# Side-chain swaps in a nanobody against a Burkholderia RimI-like enzyme

The target was the ribosomal protein S18 acetylase RimI-like enzyme from Burkholderia.

Target sequence: MSGISIRSANIDDAQAIADFHVKVWRHTYRDLAPAQAHAVLDERYRGKRWQEKLASNDGDQLVLIAQTDDRIVGIGAAGAPSEPIFDGRGEIKFLYVDPEFKRRGIGRKLLAQLATHLRRLRYQGAALSVVNGNASAIAFYEALNARFAGEYVDAGPIWRSYNIVMVWDDLANLI

Starting nanobody, numbered sequentially like the target: DVQLQASGGGSVQAGGSLRLSCVASQNVNINFLIGWYRQVPGSQRERVALIAIRRTHYAGSVEGRFTISRDNAKNSIYLQMNNLKPEDSAVYYCRALFRNEYWGQGTQVTVSS

A model of the two together, with the target as the first chain:
């Protein structure tokens, strides 16, 4: 990871994170998400949502940025579980790496720091959802010994994606 | 649209074996999650075996006894079921999952003690 640093996000990062998130989301879901979702989830929409998230006083939340001197190349986020199916595990809410910077360990380092944060908060495990058909993400979590633990349909309204739940019952596997 | 046709169920005594087959109407590529599920009346469907992207995964109750495999040339998915127990009795469904979810019609497995 030469030339790449990882740090916590602050509110001044909101728009830069949003621009990156739009870029990687459109790439990741180009063949999965409906055209309406791609159109609605743009830089303005995500900018507002990231500003709200980063202004939040949610004590369980951690948002990480991986960056070069020039730009953001990865984001990760963790916090309290947002769905009952996560069964009280800490949630990995986002994990995206710039496609041009993949296979450099950025995703694994982000995930390890998120898992360390969840352990500090006394979570015994971690959970995340993966959109069905996102084979590269599923393969990544399989390599880290995640198990399949359920499925659900996102509430929407923008995109009611079919989600696969993957979990770790011991955070040591990630750290 | 992918259509899945499941077969190979039947009645056997405990300790016996069965091989379930599922034929897809067209090629399902490596990016599909492909598996077998089972359901007992009054219960939710449970995952039995899954060919995922990198590994196969099994429910703990069948690990070591069941083997999932695929034959891409025949567009087929198999579940070899050895050392069957009465608690394995269920309707077994094959499934292929990518953008959409596709299920077979199910095949009954009955294991008598």
């Amino acid at each position: 990871m030469s030339g790449i640093s990882i740090r916590s996000a602050n509110i001044d990062d909101a728009q830069a994170i949003a621009d990156f998130h739009v870029k990687v989301w459109r790439h990741t879901y180009r063949d999965l998400a409906p055209a309406q979702a791609h159109a609605v989830l743009d830089e303005r929409y995500r900018g507002k949502r990231w500003q709200e998230k980063l202004a939040s006083n949610d004590g369980d939340q951690l948002v990480l940025i991986a960056q070069t001197d020039d730009r953001i190349v990865g984001i990760g986020a963790a916090g309290a579980p947002s769905e009952p199916i996560f069964d009280g595990r800490g949630e990995i809410k986002f994990l995206y790496v710039d496609p041009e910077f993949k296979r450099r360990g950025i995703g694994r380092k982000l995930l390890a720091q998120l898992a360390t944060h969840l352990r500090r908060l006394r979570y015994q495990g971690a959970a995340l959802s993966v959109v069905n058909g996102n084979a590269s993400a599923i393969a990544f979590y399989e390599a880290l010994n995640a198990r399949f633990a359920g499925e659900y349909v996102d509430a929407g309204p923008i995109w009611r994606s079919y989600n696969i739940v993957m979990v770790w019952d011991d955070l040591a596997n990630l750290i | 649209d992918v259509q899945l046709q499941a077969s190979g169920g039947g009645s056997v005594q405990a300790g016996g074996s069965l091989r379930l087959s599922c034929v897809a109407s067209q090629n399902v590529n490596i990016n599909f999650l492909i598996g077998w599920y089972r359901q007992v009346p009054g219960s939710q469907r449970e995952r039995v075996a899954l060919i995922a992207i990198r590994r196969t995964h099994y429910a703990g109750s069948v690990e070591g006894r069941f083997t999932i495999s695929r034959d891409n040339a025949k567009n087929s998915i198999y579940l070899q079921m050895n050392n069957l127990k009465p608690e394995d009795s269920a309707v077994y469904y094959c499934r292929a999952l990518f953008r959409n979810e596709y299920w077979g019609q199910g095949t009954q497995v009955t294991v008598s003690s």

Every structure and every change in binding described here came from computation, not measurement.

## F32W/H57N

Benchmarked against the starting design, the first template, F32W/H57N ranked lower for predicted binding. In the binder, F32 of CDR1 had made no steady contact, while H57 of CDR2 had hydrogen-bonded to target E142 and rested against target F148. The candidate could not be placed reliably, and the effects of the two swaps could not be separated.

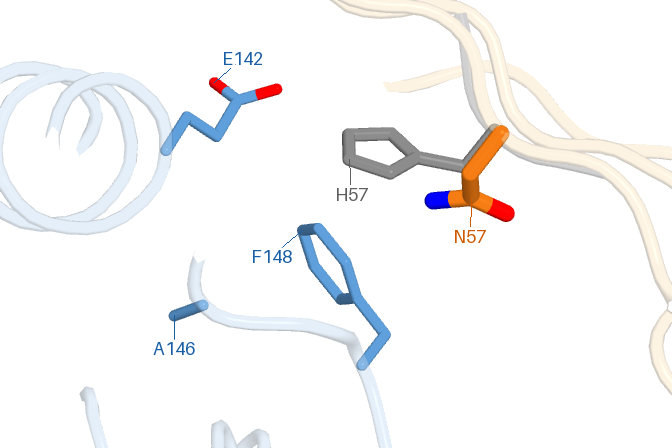
H57N overlaid on the earlier pose near target E142 and F148, with the old side chain gray, the new one orange and target residues blue. Dashes in these pictures mark polar contacts in a single prediction; the text goes by what most predictions agree on, which may be fewer bonds.

## L33I/A52F

With L33I/A52F, the binder's predicted hold on the target loosened sharply. Binder L33 in CDR1 had leaned on target I138, and binder A52 in CDR2 on target F148. No dependable pose emerged. A phenyl ring may have crowded the space a methyl group had filled, though the altered branching at position 33 could also have mattered.

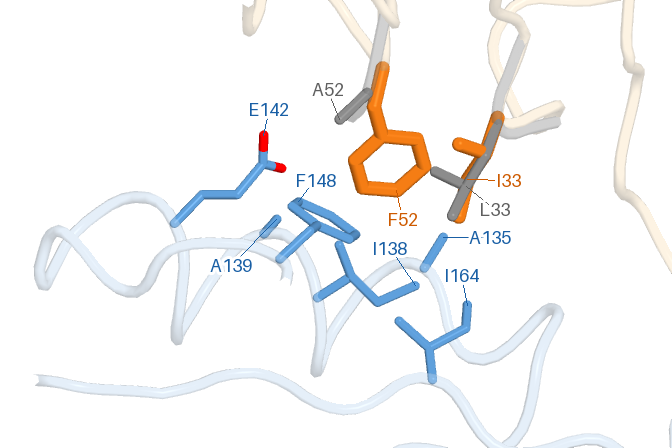
L33I/A52F overlaid on the earlier pose near target I138 and F148.

## H57D

My read on H57D was a probable large loss in predicted affinity. The swap removed the binder histidine that had touched target E142 and F148, and the model settled on no clear pose. Aspartate would have brought a negative charge close to the target's glutamate, making repulsion a plausible cause.

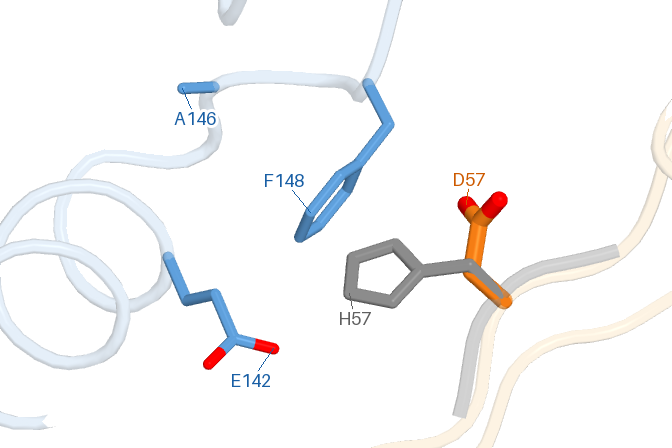
H57D overlaid on the earlier pose near target E142 and F148.

## L50I

In terms of predicted binding, L50I left the binder about on par with the template, which was retained. Both leucine and isoleucine at this CDR2 position lay against target F148, suggesting that either greasy shape suited the ring. Elsewhere, gains and losses of contact appeared to balance.

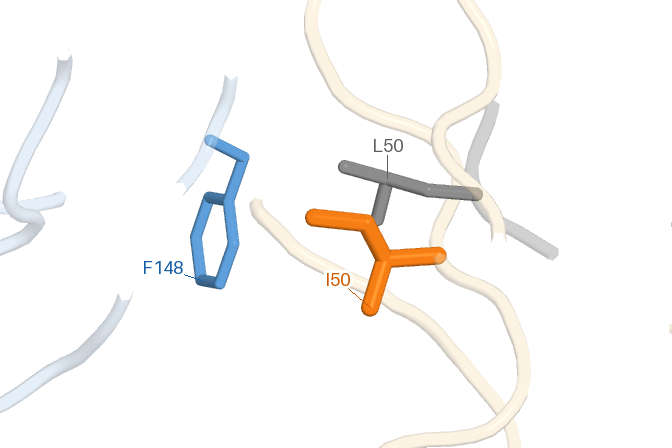
L50I beside target F148.

## R55M/N100Q

What R55M/N100Q did, basically, was boost predicted binding, and the candidate became the template. Binder R55 in CDR2 had formed a backbone hydrogen bond with target E142 and another hydrogen bond with target N145. M55 instead nestled against target E142 and M166, where a flexible, nonpolar chain may have fitted better. In CDR3, binder N100 had only grazed target N132, and Q100 only grazed target Y162.

The pose also shifted, bringing the binder's CDR1 against target L32 and G133 and drawing its CDR2 off target A139. Neither swap could be credited alone.

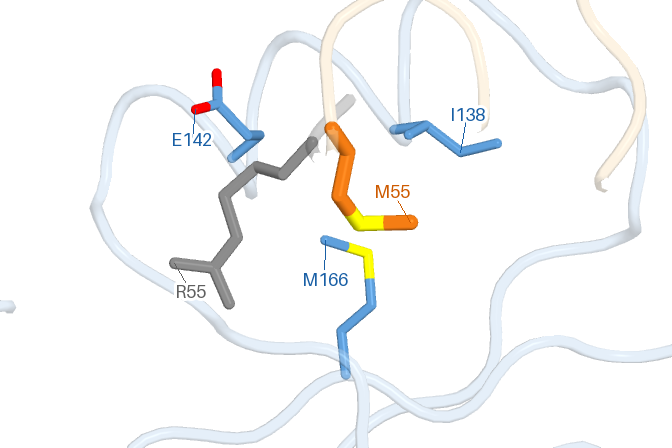
R55M near target I138, E142 and M166, with the old binder overlaid on the new pose.

## R95N

Binding was modelled for R95N, which hurt it badly. Binder R95 in CDR3 had formed a salt bridge with target E151, on a strand. Asparagine is shorter and uncharged, and the candidate had no trustworthy pose, which suggested that this charge pair anchored the interface.

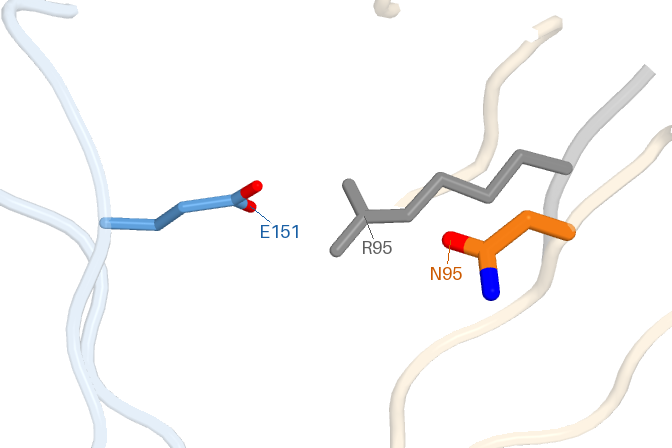
R95N near target E151.

## F98D

Benchmarked against the template, F98D ranked far lower for predicted binding. Binder F98 in CDR3 had merely brushed target N132 and Y162, yet its replacement left the pose uncertain. Such light contacts did not explain the loss, although the ring may have helped shape the binder's loop.

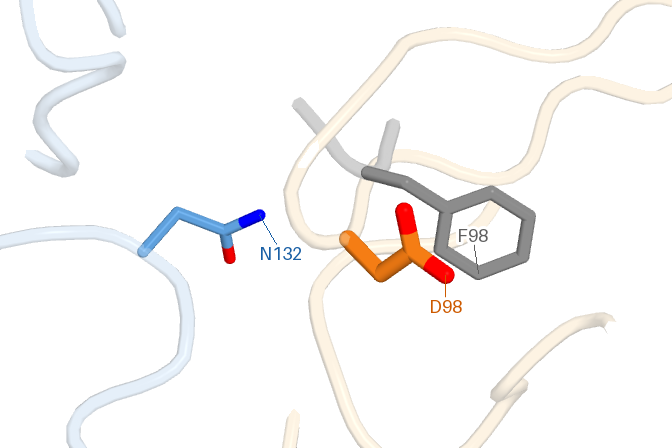
F98D near target N132.

## L33E/R99N

With L33E/R99N, the modelled grip on the target weakened greatly. Binder L33 had made a backbone hydrogen bond with target N132 and touched target I164, while binder R99 in CDR3 had hydrogen-bonded to the backbone of target D31. No reliable placement was found. An acid beside a hydrophobic patch, the loss of arginine's reach, or both could have been responsible.

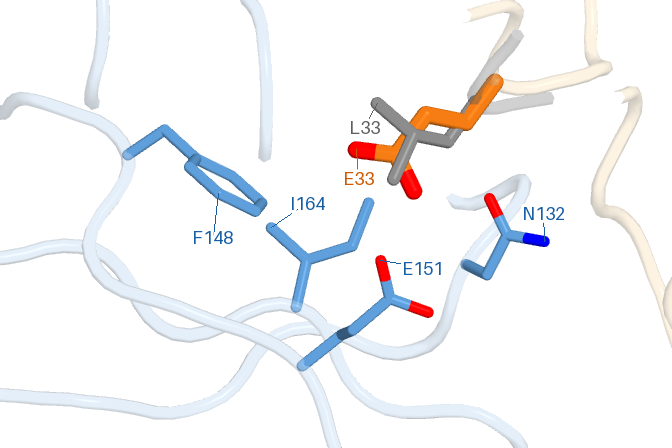
L33E overlaid on the earlier pose near target N132, E151 and I164.

## F32L/L33V

I read F32L/L33V as a likely steep drop in predicted affinity. In this template, binder F32 covered target loop residues L32, N132 and G133, and binder L33 reached target I164. Both swaps kept nonpolar character but reduced size, and the candidate lacked a convincing pose. The smaller side chains may have left that surface poorly filled.

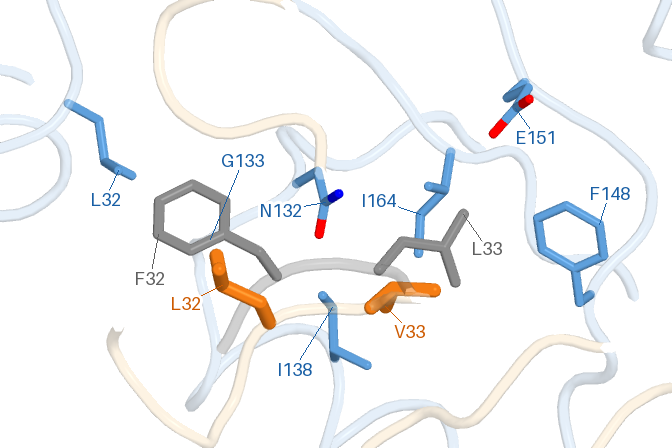
F32L/L33V near target L32, N132, G133 and I164.

## I53Y/M55W

As far as computed binding went, I53Y/M55W made the binder superior to the template, and both swaps were carried forward. Binder I53 in CDR2 had sat against A135 and I138 on the target's helix, whereas Y53 hardly reached A135. Binder W55 gave up methionine's contact with target M166 but spread across target I138, E142 and F148 and hydrogen-bonded to E142. A broad ring with a hydrogen-bond donor plausibly suited this mixed surface, though its contribution was not isolated.

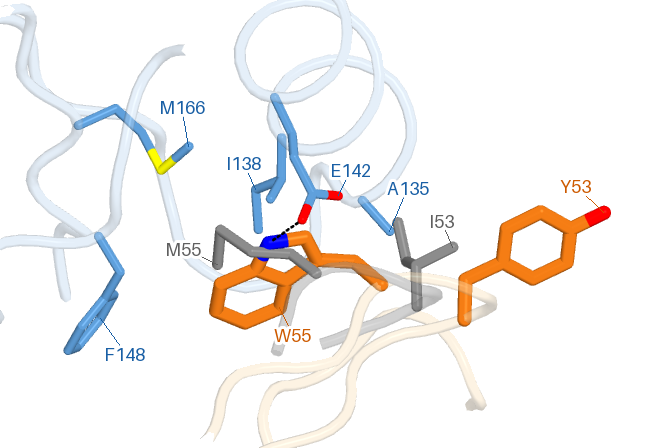
I53Y/M55W near target A135, I138, E142 and F148.

## H57N

What H57N did on its own was strengthen predicted binding, so it joined the template. By now binder H57 had no hydrogen bond to target E142 and simply lay against target F148. N57 kept that contact, and binder framework residue Y37 gained a hydrogen bond to target E151. The smaller, neutral amide may have let the binder settle more closely. The earlier loss with F32W/H57N could therefore have reflected F32W or the different template.

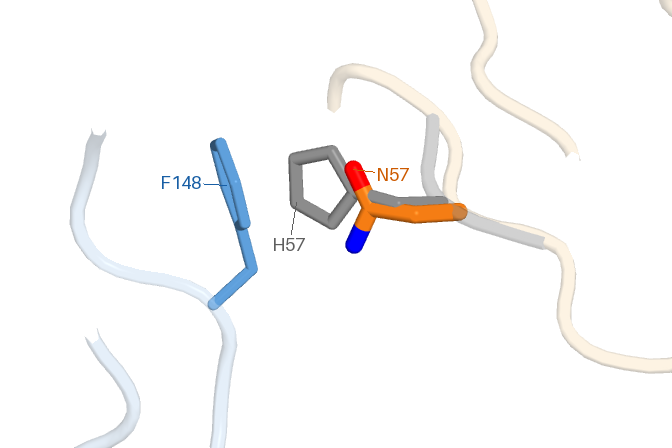
H57N beside target F148.

## W55M/L97V

Binding was computed for W55M/L97V, which helped it and supplied the next template. Restoring methionine at binder position 55 gave up target I138 and the hydrogen bond to E142, kept packing against E142 and F148, and regained M166. In the binder's CDR3, V97 retained leucine's backbone hydrogen bond with target N132 and its contact with Y162, but no longer pressed against N132.

Binder A52 now met target F148 and I164, and binder L33 met target E151, while other CDR1 contacts fell away. Together, the smaller side chains may have allowed a snugger fit against the target's strands.

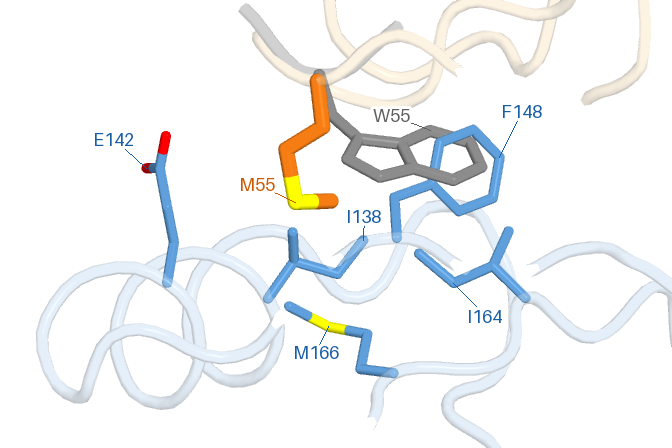
W55M near target E142, F148 and M166, with the old binder overlaid on the new pose.

## L33Y

Set against the template, L33Y ranked much lower for predicted binding. Binder Y33 touched target N132, E151 and I164 and hydrogen-bonded to E151, but it lost leucine's backbone hydrogen bond with N132. That lost bond or the ring's bulk may have outweighed the additions, though the contacts alone did not account for so large a fall.

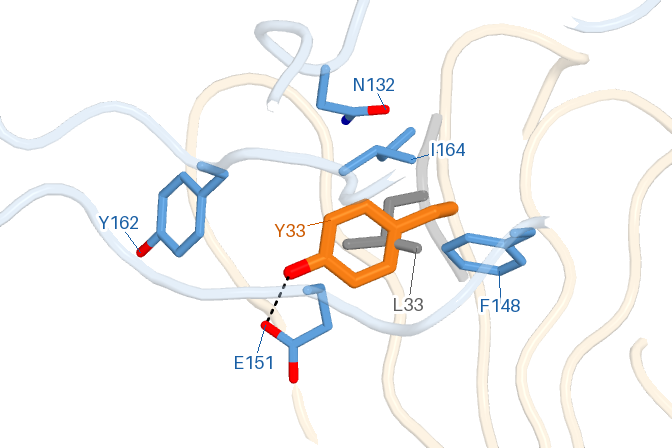
L33Y near target N132, E151 and I164.

## M55Y/N57H

With M55Y/N57H, the predicted hold slackened markedly. Binder Y55 kept only target F148, losing methionine's contacts with E142 and M166. Binder N57 had by then been both packing against target F148 and hydrogen-bonding to its backbone, whereas H57 made no lasting contact. The bond between binder Y37 and target E151 also disappeared. These losses probably outweighed new contacts made by binder Y53, and since tryptophan had been tolerated at position 55, size alone was an unlikely cause.

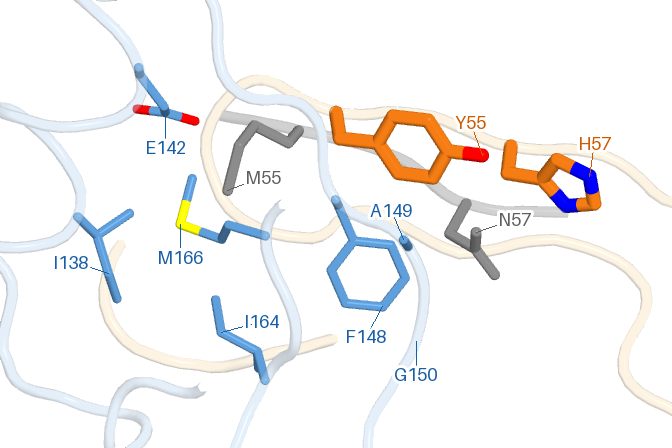
M55Y/N57H near target E142, F148 and M166.

## Y53D

My reading of Y53D was a probable heavy loss in computed affinity. In this template, binder Y53 lay along I138, A139 and E142 of the target's helix. With aspartate, no pose could be trusted. The swap removed a broad packing surface and would have put another acid near target E142, both likely unfavorable.

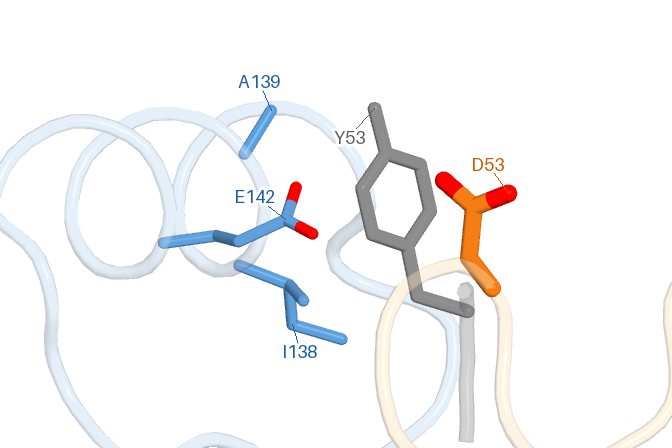
Y53D overlaid on the earlier pose near target I138, A139 and E142.

## Y53I/R54S

For predicted binding, Y53I/R54S made the binder far inferior to the template, and its placement was uncertain. The swaps removed the binder tyrosine from the target's helix and the CDR2 arginine that formed a salt bridge with target E142. Isoleucine had served at position 53 in earlier templates, so the missing charge pair was a reasonable suspect, but it was not tested alone.

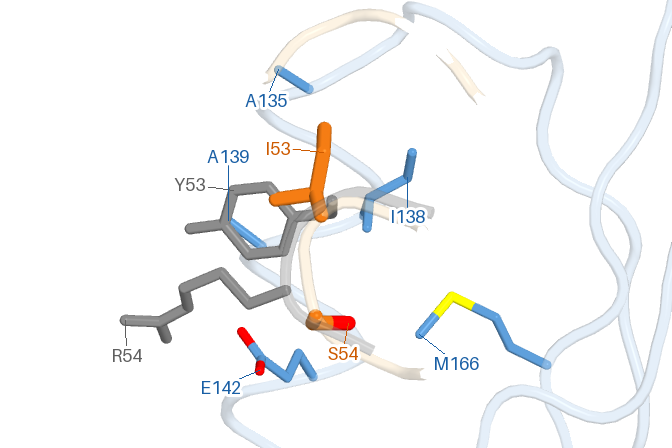
Y53I/R54S overlaid on the earlier pose near target I138, A139 and E142.

## T56I

T56I essentially left predicted binding as it was, and the swap was not kept. Both threonine and isoleucine at this CDR2 position only skimmed target F148, so the added hydrophobic surface apparently had little to engage.

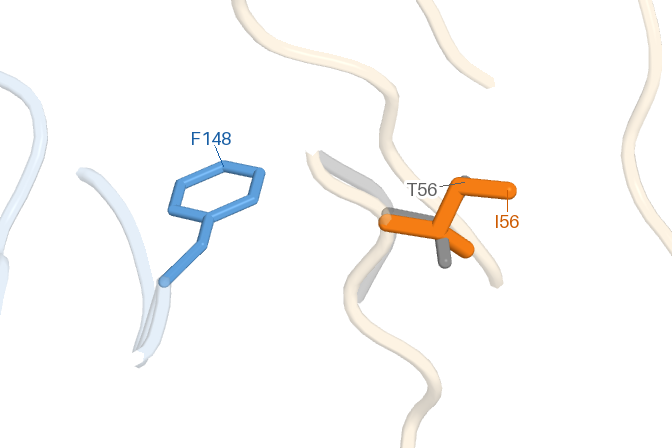
T56I near target F148.

## L50F/F98N

Binding was modelled for L50F/F98N, which harmed it severely. Binder F50 still met target F148, as leucine had. Binder F98 had been resting on target L32 and G133, and N98 traded those contacts for a backbone hydrogen bond with target N132. A new salt bridge from binder R47 to target E151 did not compensate. The loss echoed F98D and hinted that the ring at position 98 mattered, although crowding at position 50 could have contributed.

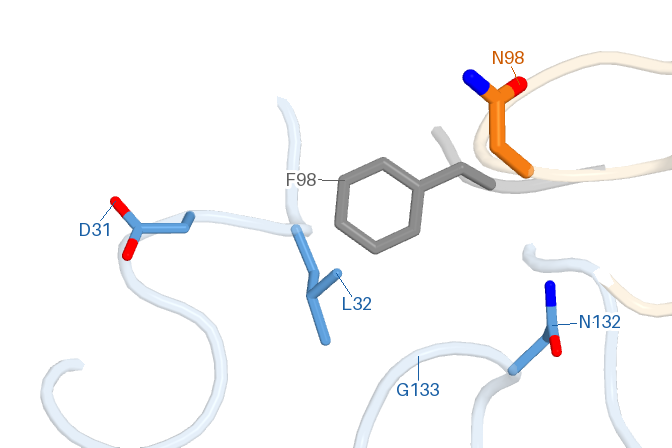
F98N near target D31, L32, N132 and G133.

## What the predictions favored

The best design overall came from the W55M/L97V candidate and differed from the start by I53Y/R55M/H57N/L97V/N100Q. It ranked far above the starting nanobody for predicted binding, with a confidently modelled interface.

Its sequence: DVQLQASGGGSVQAGGSLRLSCVASQNVNINFLIGWYRQVPGSQRERVALIAYRMTNYAGSVEGRFTISRDNAKNSIYLQMNNLKPEDSAVYYCRAVFRQEYWGQGTQVTVSS

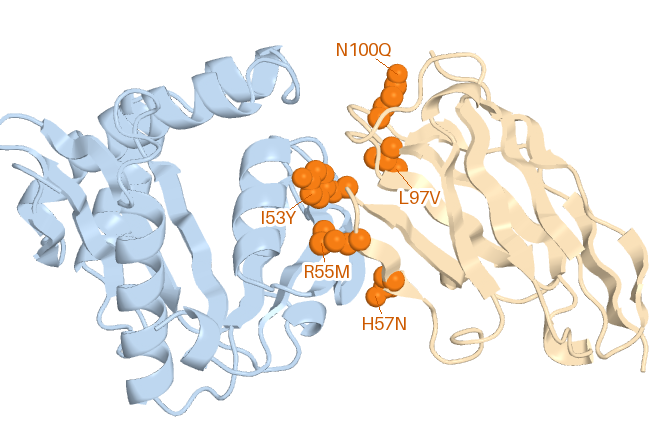
The final complex, with the target pale blue, the binder pale orange and the side chains that differ from the start as orange spheres.

The predictions favored compact, nonpolar side chains around target F148, supplied by binder L50 (or isoleucine), A52 and M55, with M55 also reaching target M166. They favored a small, neutral amide at binder position 57, able to bond to the backbone of F148. Along the target's helix, binder Y53 provided a broad face for I138, A139 and E142.

The target's glutamates were paired with positive charges, E151 with binder R95 and E142 with binder R54, with the clearer evidence for R95. Binder Y37 added a hydrogen bond to E151. At the target's loops, the favored arrangement had binder F98 against L32 and G133, binder R99 reaching the backbone of D31, and binder N31, L33 and V97 making backbone hydrogen bonds with N132.

The predictions argued against acids at binder positions 53, 57 and 98, and against giving up R95. Every candidate that replaced binder L33 also fared much worse, although only tyrosine was tried alone, and it showed that extra contacts did not guarantee stronger predicted binding.